# Editing a minibinder against an adenylate kinase homolog

Our target is the adenylate kinase isoenzyme 6 homolog of Dictyostelium discoideum: MNIKRNKPNILITGTPGTGKTSLAGVIASNNEMNHIDISSAVKEKELHDGWDSEFQCYILDEDKVCDEFEDVMVKGGNVVDHHGCEWFPERWFDLVIVLRTDIKILNDRLEKRNYNQHKITNNLDCEIMQVILDEARNSYKQEIVVELPSTTLEDNENNQNFISQWIQNWYEKNN

We start from this 64-residue minibinder: MSEIEFYMKMAENFKRVKALVEKEGKTLDEVEEIAKKEDNEPAVVLIEKMKNYPIYRDLGGKLN

Predicted complex (target, then binder):
């Protein structure tokens, strides 16, 4: 096997409110990997093309994000969390996790974030129609895309165990 | 019916709507007519959203 990196890269994606950042942080900490929070990086490093007043958010500049993280992603050992997935270079990731959350619980989480009703509605629509899951399945090879439930604390524990085991298997395969 | 109950019913309908399109080869217009005949308003609203989703896809700039 001709591998460019000694540590894997993992994308944890899903609709806002599905718990991506929390899971990515724990996985990165437990496995000596870098947690890359794309939303935070866009703000901190100004990787955007301005502000959208209707949705109250920055307009992400995909090229700037790709340029910013290319060297780190080539080295490997990263857990990236982002609510999208299709515009990243496919070669960046060895595993793509799509988190799914029951609609009632997702709504509760989004309300706690002080999102306006349009923002809540659009994110609920996104989850109902499985938009992120479909984008992942259309953008990455089927064998690296894994759909995981993220509604309960037990789900979170199971997800940590699954990903940790996957990482160990990856090292074994690429050793 | 509360707004959240309506969304939960839309979510319940998604698997069936997708199966009718993918497994039975129906168009979204055909599935919508079935939902209307069943008086299944959550499914009707869901199907209309599915037809128009690309409009909301660019929410990717949201940071939370």
């Amino acid at each position: 096997m001709n591998i460019k990196r000694n540590k894997p890269n993992i994308l944890i994606t899903g609709t806002p409110g599905t718990g991506k950042t929390s899971l990515a942080g724990v996985i990165a900490s437990n496995n000596e990997m870098n947690h890359i929070d794309i939303s935070s990086a866009v703000k901190e490093k100004e990787l955007h093309d301005g502000w959208d007043s209707e949705f109250q958010c920055y307009i992400l500049d995909e090229d700037k994000v790709c340029d910013e993280f290319e060297d780190v992603m080539v080295k490997g050992g990263n857990v990236v969390d982002h609510h999208g997935c299709e515009w990243f270079p496919e070669r960046w990731f060895d595993l793509v996790i799509v988190l799914r959350t029951d609609i009632k619980i997702l709504n509760d989480r989004l309300e706690k974030r002080n999102y306006n009703q349009h923002k809540i509605t659009n994110n609920l629509d996104c989850e109902i129609m499985q938009v992120i899951l479909d984008e992942a399945r259309n953008s990455y090879k089927q064998e690296i895309v894994v759909e995981l439930p993220s509604t309960t604390l037990e789900d979170n524990e199971n997800n940590q165990n699954f990903i940790s085991q996957w990482i160990q298997n990856w090292y074994e395969k690429n050793n | 019916m509360s707004e959240i109950e309506f969304y939960m019913k839309m979510a319940e309908n998604f698997k069936r709507v997708k199966a009718l399109v993918e497994k039975e080869g129906k168009t979204l217009d055909e599935v919508e007519e079935i939902a209307k005949k069943e008086d299944n308003e959550p499914a009707v609203v869901l199907i209309e959203k599915m037809k128009n989703y690309p409009i909301y896809r660019d929410l990717g700039g949201k940071l939370n």

The site centers on two largely helical stretches of the target, around I103 and from L124 to E135, where nonpolar side chains lie beside acidic ones. The binder covers them with helices 1 and 3, and its C-terminal loop reaches toward target F55 and H83.

None of these binders has been made or assayed; their structures and binding effects are predictions. We compare each mutant with the baseline, the best design so far, and keep its edits only if it comes out ahead.

## 1. M50L+Y53W

M50L+Y53W scores about level with the baseline. In helix 3, leucine meets target M129 as methionine does. In the loop, tryptophan extends tyrosine's contact with target V131 to D125, C126 and M129. But the binder shifts and loses salt bridges to target D134 and E86, which may cancel the gain.

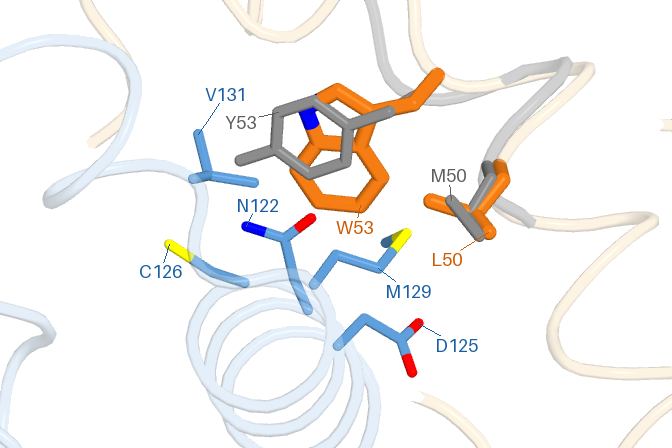
M50L+Y53W near target D125, C126, M129 and V131, with old side chains gray, new ones orange and target residues blue. In every panel, a dashed line is a polar contact in that particular model; the text goes by what most predictions agree on, which may be fewer bonds.

## 2. A11W

A11W is disfavored by the calculation. This helix 1 alanine rests against target I128, and tryptophan also reaches D102 and I103, while binder M8 leaves target K104. The ring may be too bulky for such a close approach.

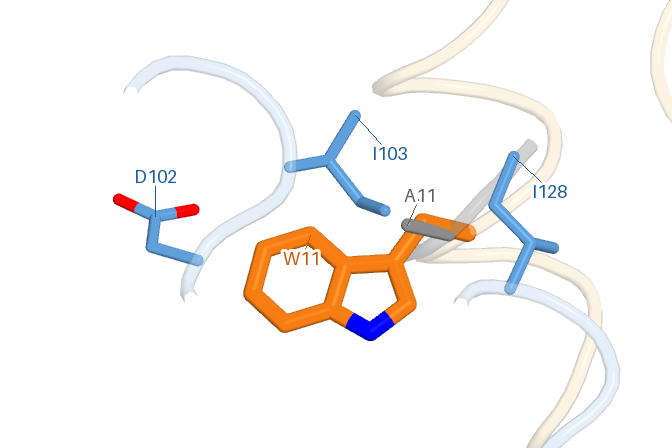
A11W beside target D102, I103 and I128.

## 3. A11D+K49W

A11D+K49W is expected to reduce affinity sharply. Aspartate puts a charge against the target's nonpolar I103 and I128. In helix 3, tryptophan keeps lysine's contacts with target D125 and M129 but cannot form its salt bridge to D125. Either edit could be costly.

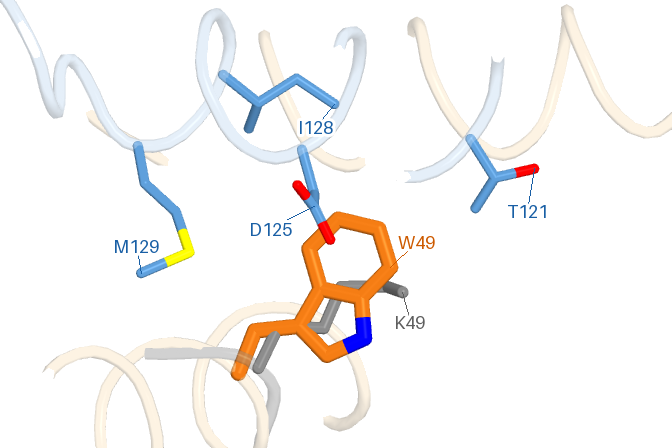
K49W with target T121, D125, I128 and M129.

## 4. R57N+K62Y

In the loop, R57N+K62Y is predicted to be harmless, with no real gain. Asparagine gives up arginine's salt bridges to target E86 and E135. Where lysine only grazes target Y58, tyrosine lies against S39, V42, Y58, L60 and H83 and hydrogen-bonds to the S39 backbone. Perhaps the two balance.

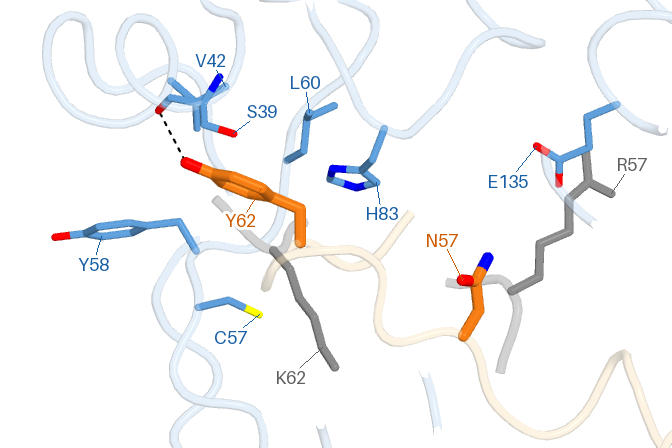
R57N+K62Y with target S39, V42, Y58, L60, H83 and E135.

## 5. A11L+Y56T

A11L+Y56T scores far below the baseline. Although larger than alanine, leucine only brushes target I103 and I128, and binder M10 loses I128 too. In the loop, threonine stays as peripheral as tyrosine. We might suspect a poorly seated helix 1, but cannot separate the edits.

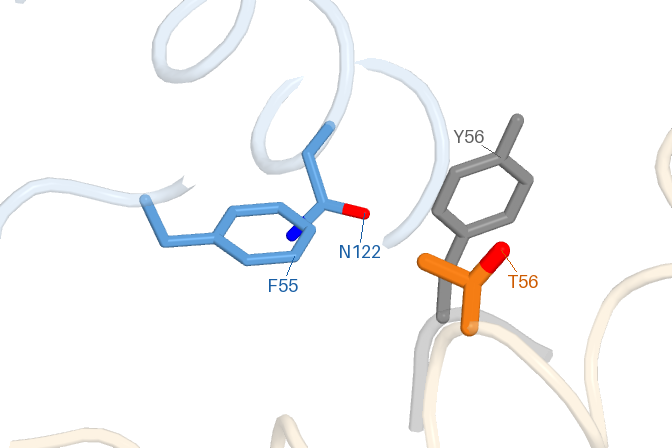
Y56T near target F55 and N122.

## 6. F14L+R57H

The calculation disfavors F14L+R57H. Leucine keeps phenylalanine's partners, target M129 and Q130. Histidine trades arginine's salt bridges for contact with target F55 and a hydrogen bond to N122, and the binder moves. The smaller side chain at 14 or the lost charge could be responsible.

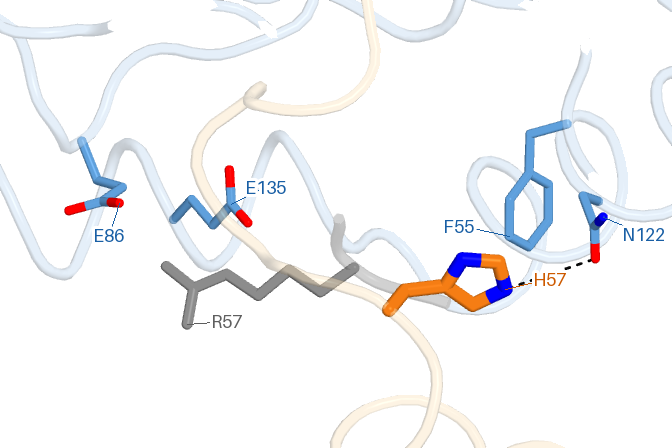
R57H with target F55, E86, N122 and E135.

## 7. E48Y+K62A

E48Y+K62A leaves predicted affinity about unchanged. Binder position 48, in helix 3, has no lasting contact either way. Alanine 62 engages more than lysine does, touching target Y58 and L60 and pairing backbones with Y58, yet this brings no net benefit.

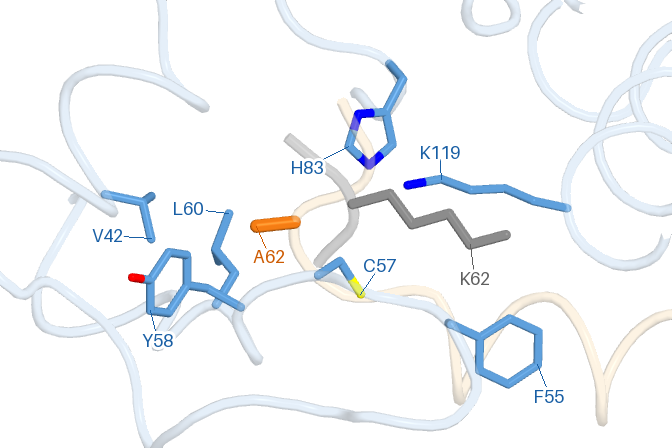
K62A near target Y58, L60 and H83.

## 8. A11Y

A11Y is predicted to be harmful. Tyrosine adds target I103 to alanine's contact with I128, while binder M8 loses target K104 and binder R57 loses its bridge to target E86. Every mutant replacing this alanine scores lower, two of them with no other edit, which suggests room for only a small side chain.

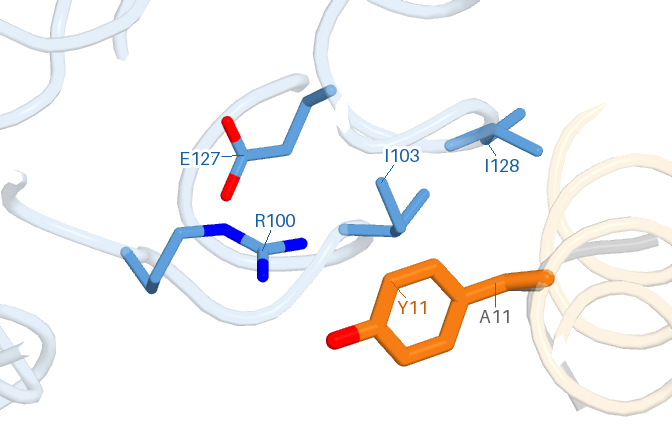
A11Y among target R100, I103, E127 and I128.

## 9. Y53K+L63F

The calculation is roughly indifferent to Y53K+L63F. Lysine drops tyrosine's contact with target V131, and phenylalanine drops leucine's faint contacts with target C57, Y58 and H83. The binder settles differently, with its P54 on target M129, possibly compensating.

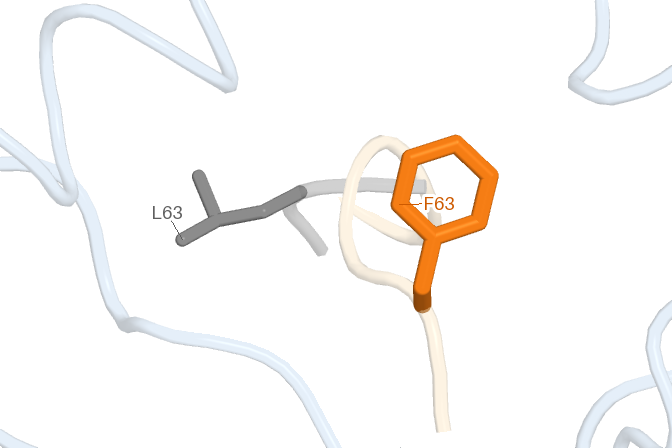
L63F, with the old binder overlaid on the new pose and no target residue near enough to draw.

## 10. K15E+Y53V+L63P

K15E+Y53V+L63P scores slightly above the baseline, so we carry all three forward. In helix 1, glutamate hydrogen-bonds to target Q130, where lysine has no stable partner. Valine sits on target M129 instead of tyrosine's V131, and proline loses leucine's faint contacts.

The binder also repositions. Its R57 loses the bridge to target E86, but its I55 meets target E135, and its Y56 hydrogen-bonds to target D134 and the M129 backbone. This new loop arrangement may help, though no single edit can take the credit.

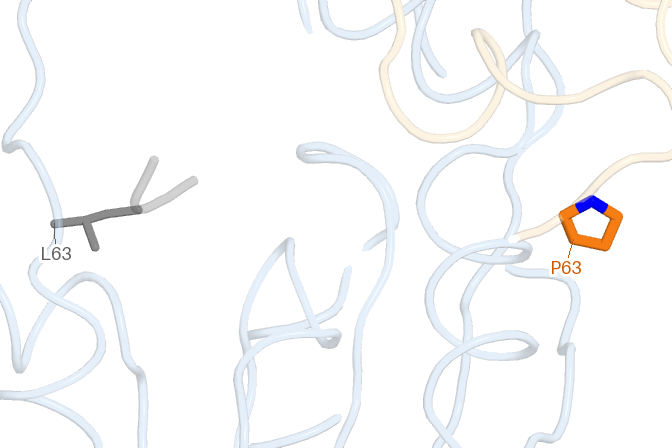
L63P, with the old binder overlaid on the new pose and no target residue within drawing range.

## 11. L28F+N64Q

L28F+N64Q is expected to enhance affinity and becomes the baseline. Neither position, one in helix 2 and one at the binder's end, holds onto the target before or after. The contacts do not explain this gain.

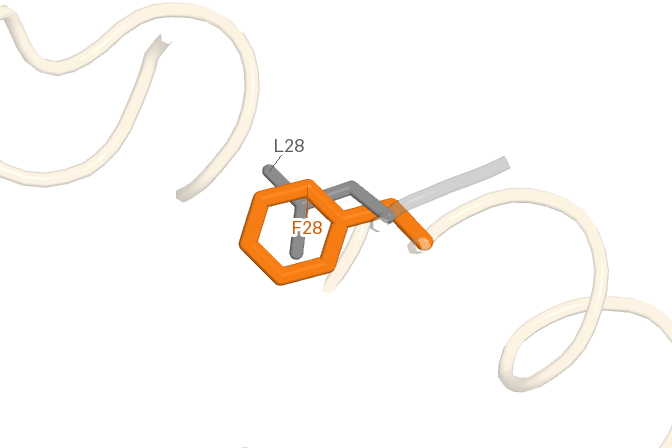
L28F, with no target residue close enough to show.

## 12. A19S+V53S

A19S+V53S scores below the baseline. Position 19, in helix 1, stays off the interface. Serine 53 still touches target M129, but binder K49 loses that methionine and binder I55 moves from target E135 to V131. Serine may cover M129 less well than valine, or weaken the helix at 19.

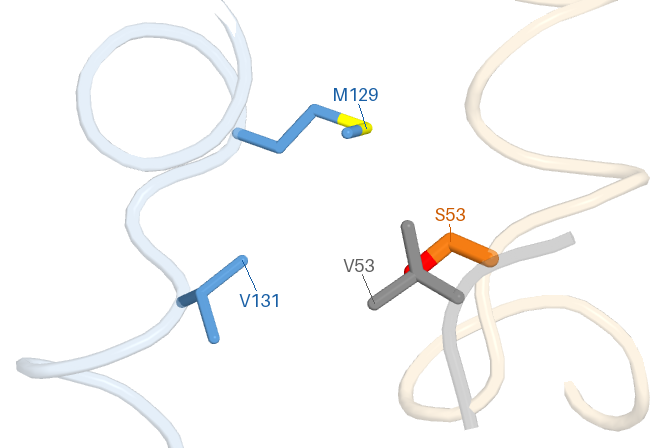
V53S beside target M129 and V131.

## 13. F14M+V53K+I55W

F14M+V53K+I55W is expected to reduce affinity. Methionine adds target I128 to phenylalanine's contacts, lysine lets go of target M129, and tryptophan exchanges isoleucine's target D134 and E135 for C126, M129 and V131. In the shifted pose, binder Y56 loses target M129, and binder K18 and E22 approach like charges, target R137 and D134. These disruptions plausibly outweigh the added packing.

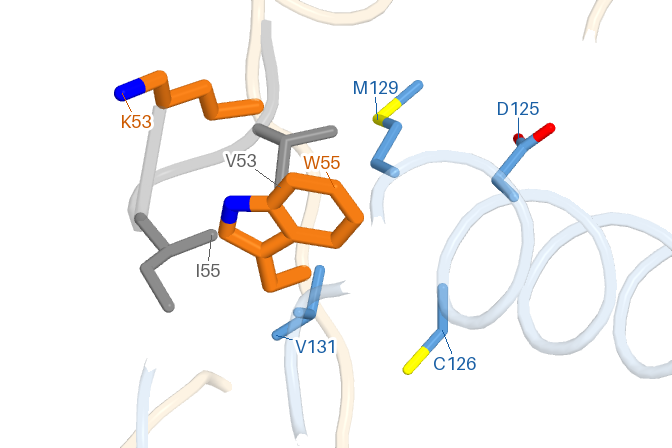
V53K+I55W near target D125, C126, M129 and V131, with the old binder overlaid on the new pose.

## 14. V21L

V21L is favored by the calculation, and we keep it. Neither side chain at this helix 1 position engages the target. Elsewhere, binder I55 gains target V131, and binder Y56 gains a hydrogen bond to the backbone of target Q130. Leucine may adjust packing within the binder and so help seat the loop.

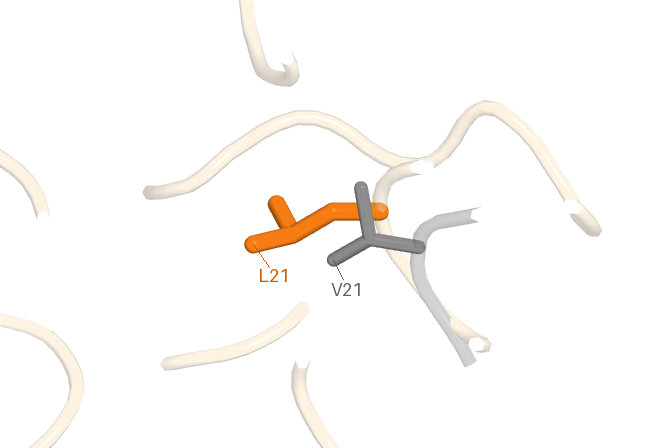
V21L, with no target residue near enough to appear.

## 15. E15Q+M50L+I55R

E15Q+M50L+I55R is predicted to be very harmful. Glutamine preserves the hydrogen bond to target Q130, and leucine the contact with target M129. Arginine swaps isoleucine's packing against target V131 and E135 for a salt bridge to D134 and a hydrogen bond to N138. That sounds attractive, but binder Y56 loses its backbone partners, target M129 and Q130, and binder K18 nears the positive target R137. A displaced Y56 may be the larger effect.

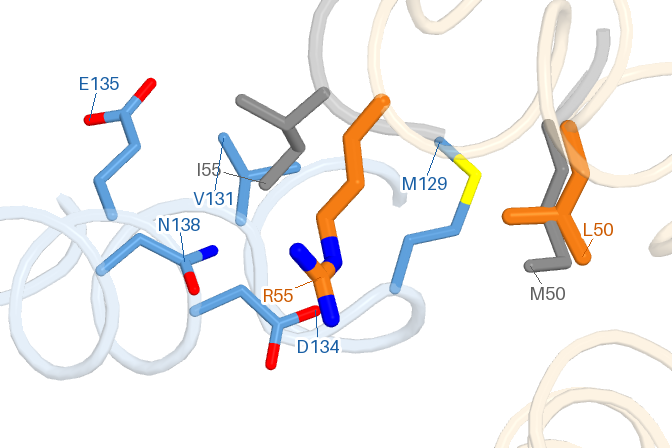
M50L+I55R with target M129, V131, D134, E135 and N138.

## 16. R16K

R16K scores about the same as the baseline, so arginine stays. This helix 1 position remains positive and off the interface. Binder Y56 loses its hydrogen bond to target Q130, suggesting that this bond alone is dispensable.

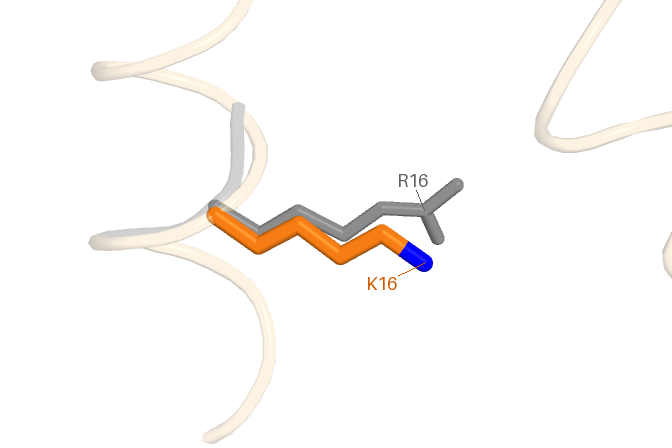
R16K, with no target residue close enough to draw.

## 17. V31A

V31A is predicted to be neutral and is not kept. Neither valine nor alanine makes lasting contact with the target from this spot in helix 2.

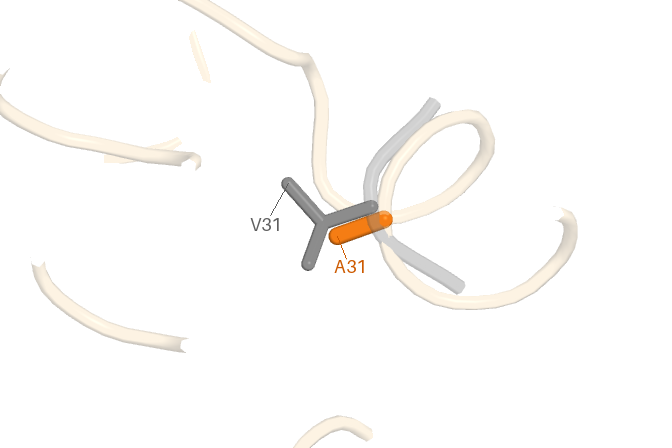
V31A, with no target residue in drawing range.

## What this target wants

Our best design carries K15E+V21L+L28F+Y53V+L63P+N64Q and scores far above the start in the calculation: MSEIEFYMKMAENFERVKALLEKEGKTFDEVEEIAKKEDNEPAVVLIEKMKNVPIYRDLGGKPQ

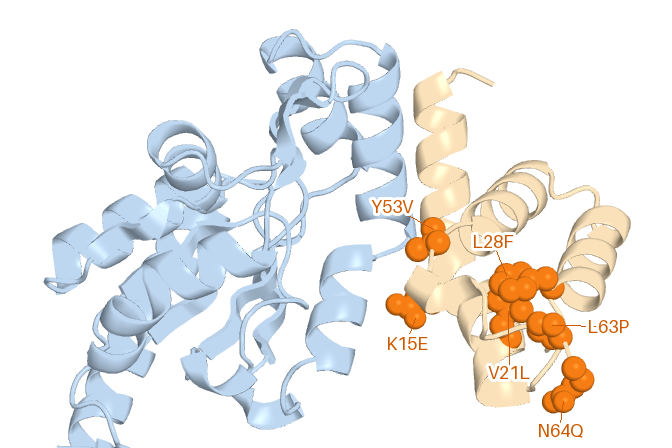
The final complex, with the target pale blue, the binder pale orange and side chains that differ from the start as orange spheres.

The predictions favor nonpolar cover for the target's I103, L124, I128 and M129. Binder helix 1 supplies I4, Y7, M8, M10, F14 and a small A11, while binder L46, M50 and V53 gather around target M129. Polar partners complete the site: binder K49 with target D125, binder K18 with target D134, and binder E15 with target Q130.

In the binder's loop, the favored arrangement sets aliphatic I55 against target V131 and E135, and lets Y56 both pack and hydrogen-bond at target M129 and D134. Positions off the interface deserve attention too, as leucine 21 shows.

The predictions argue against bulk at binder position 11. Less directly, since the evidence comes from combined edits, they also warn against charge there, losing the K49 salt bridge, dislodging Y56 and bringing like charges together. Extra contacts alone do not reliably raise predicted affinity.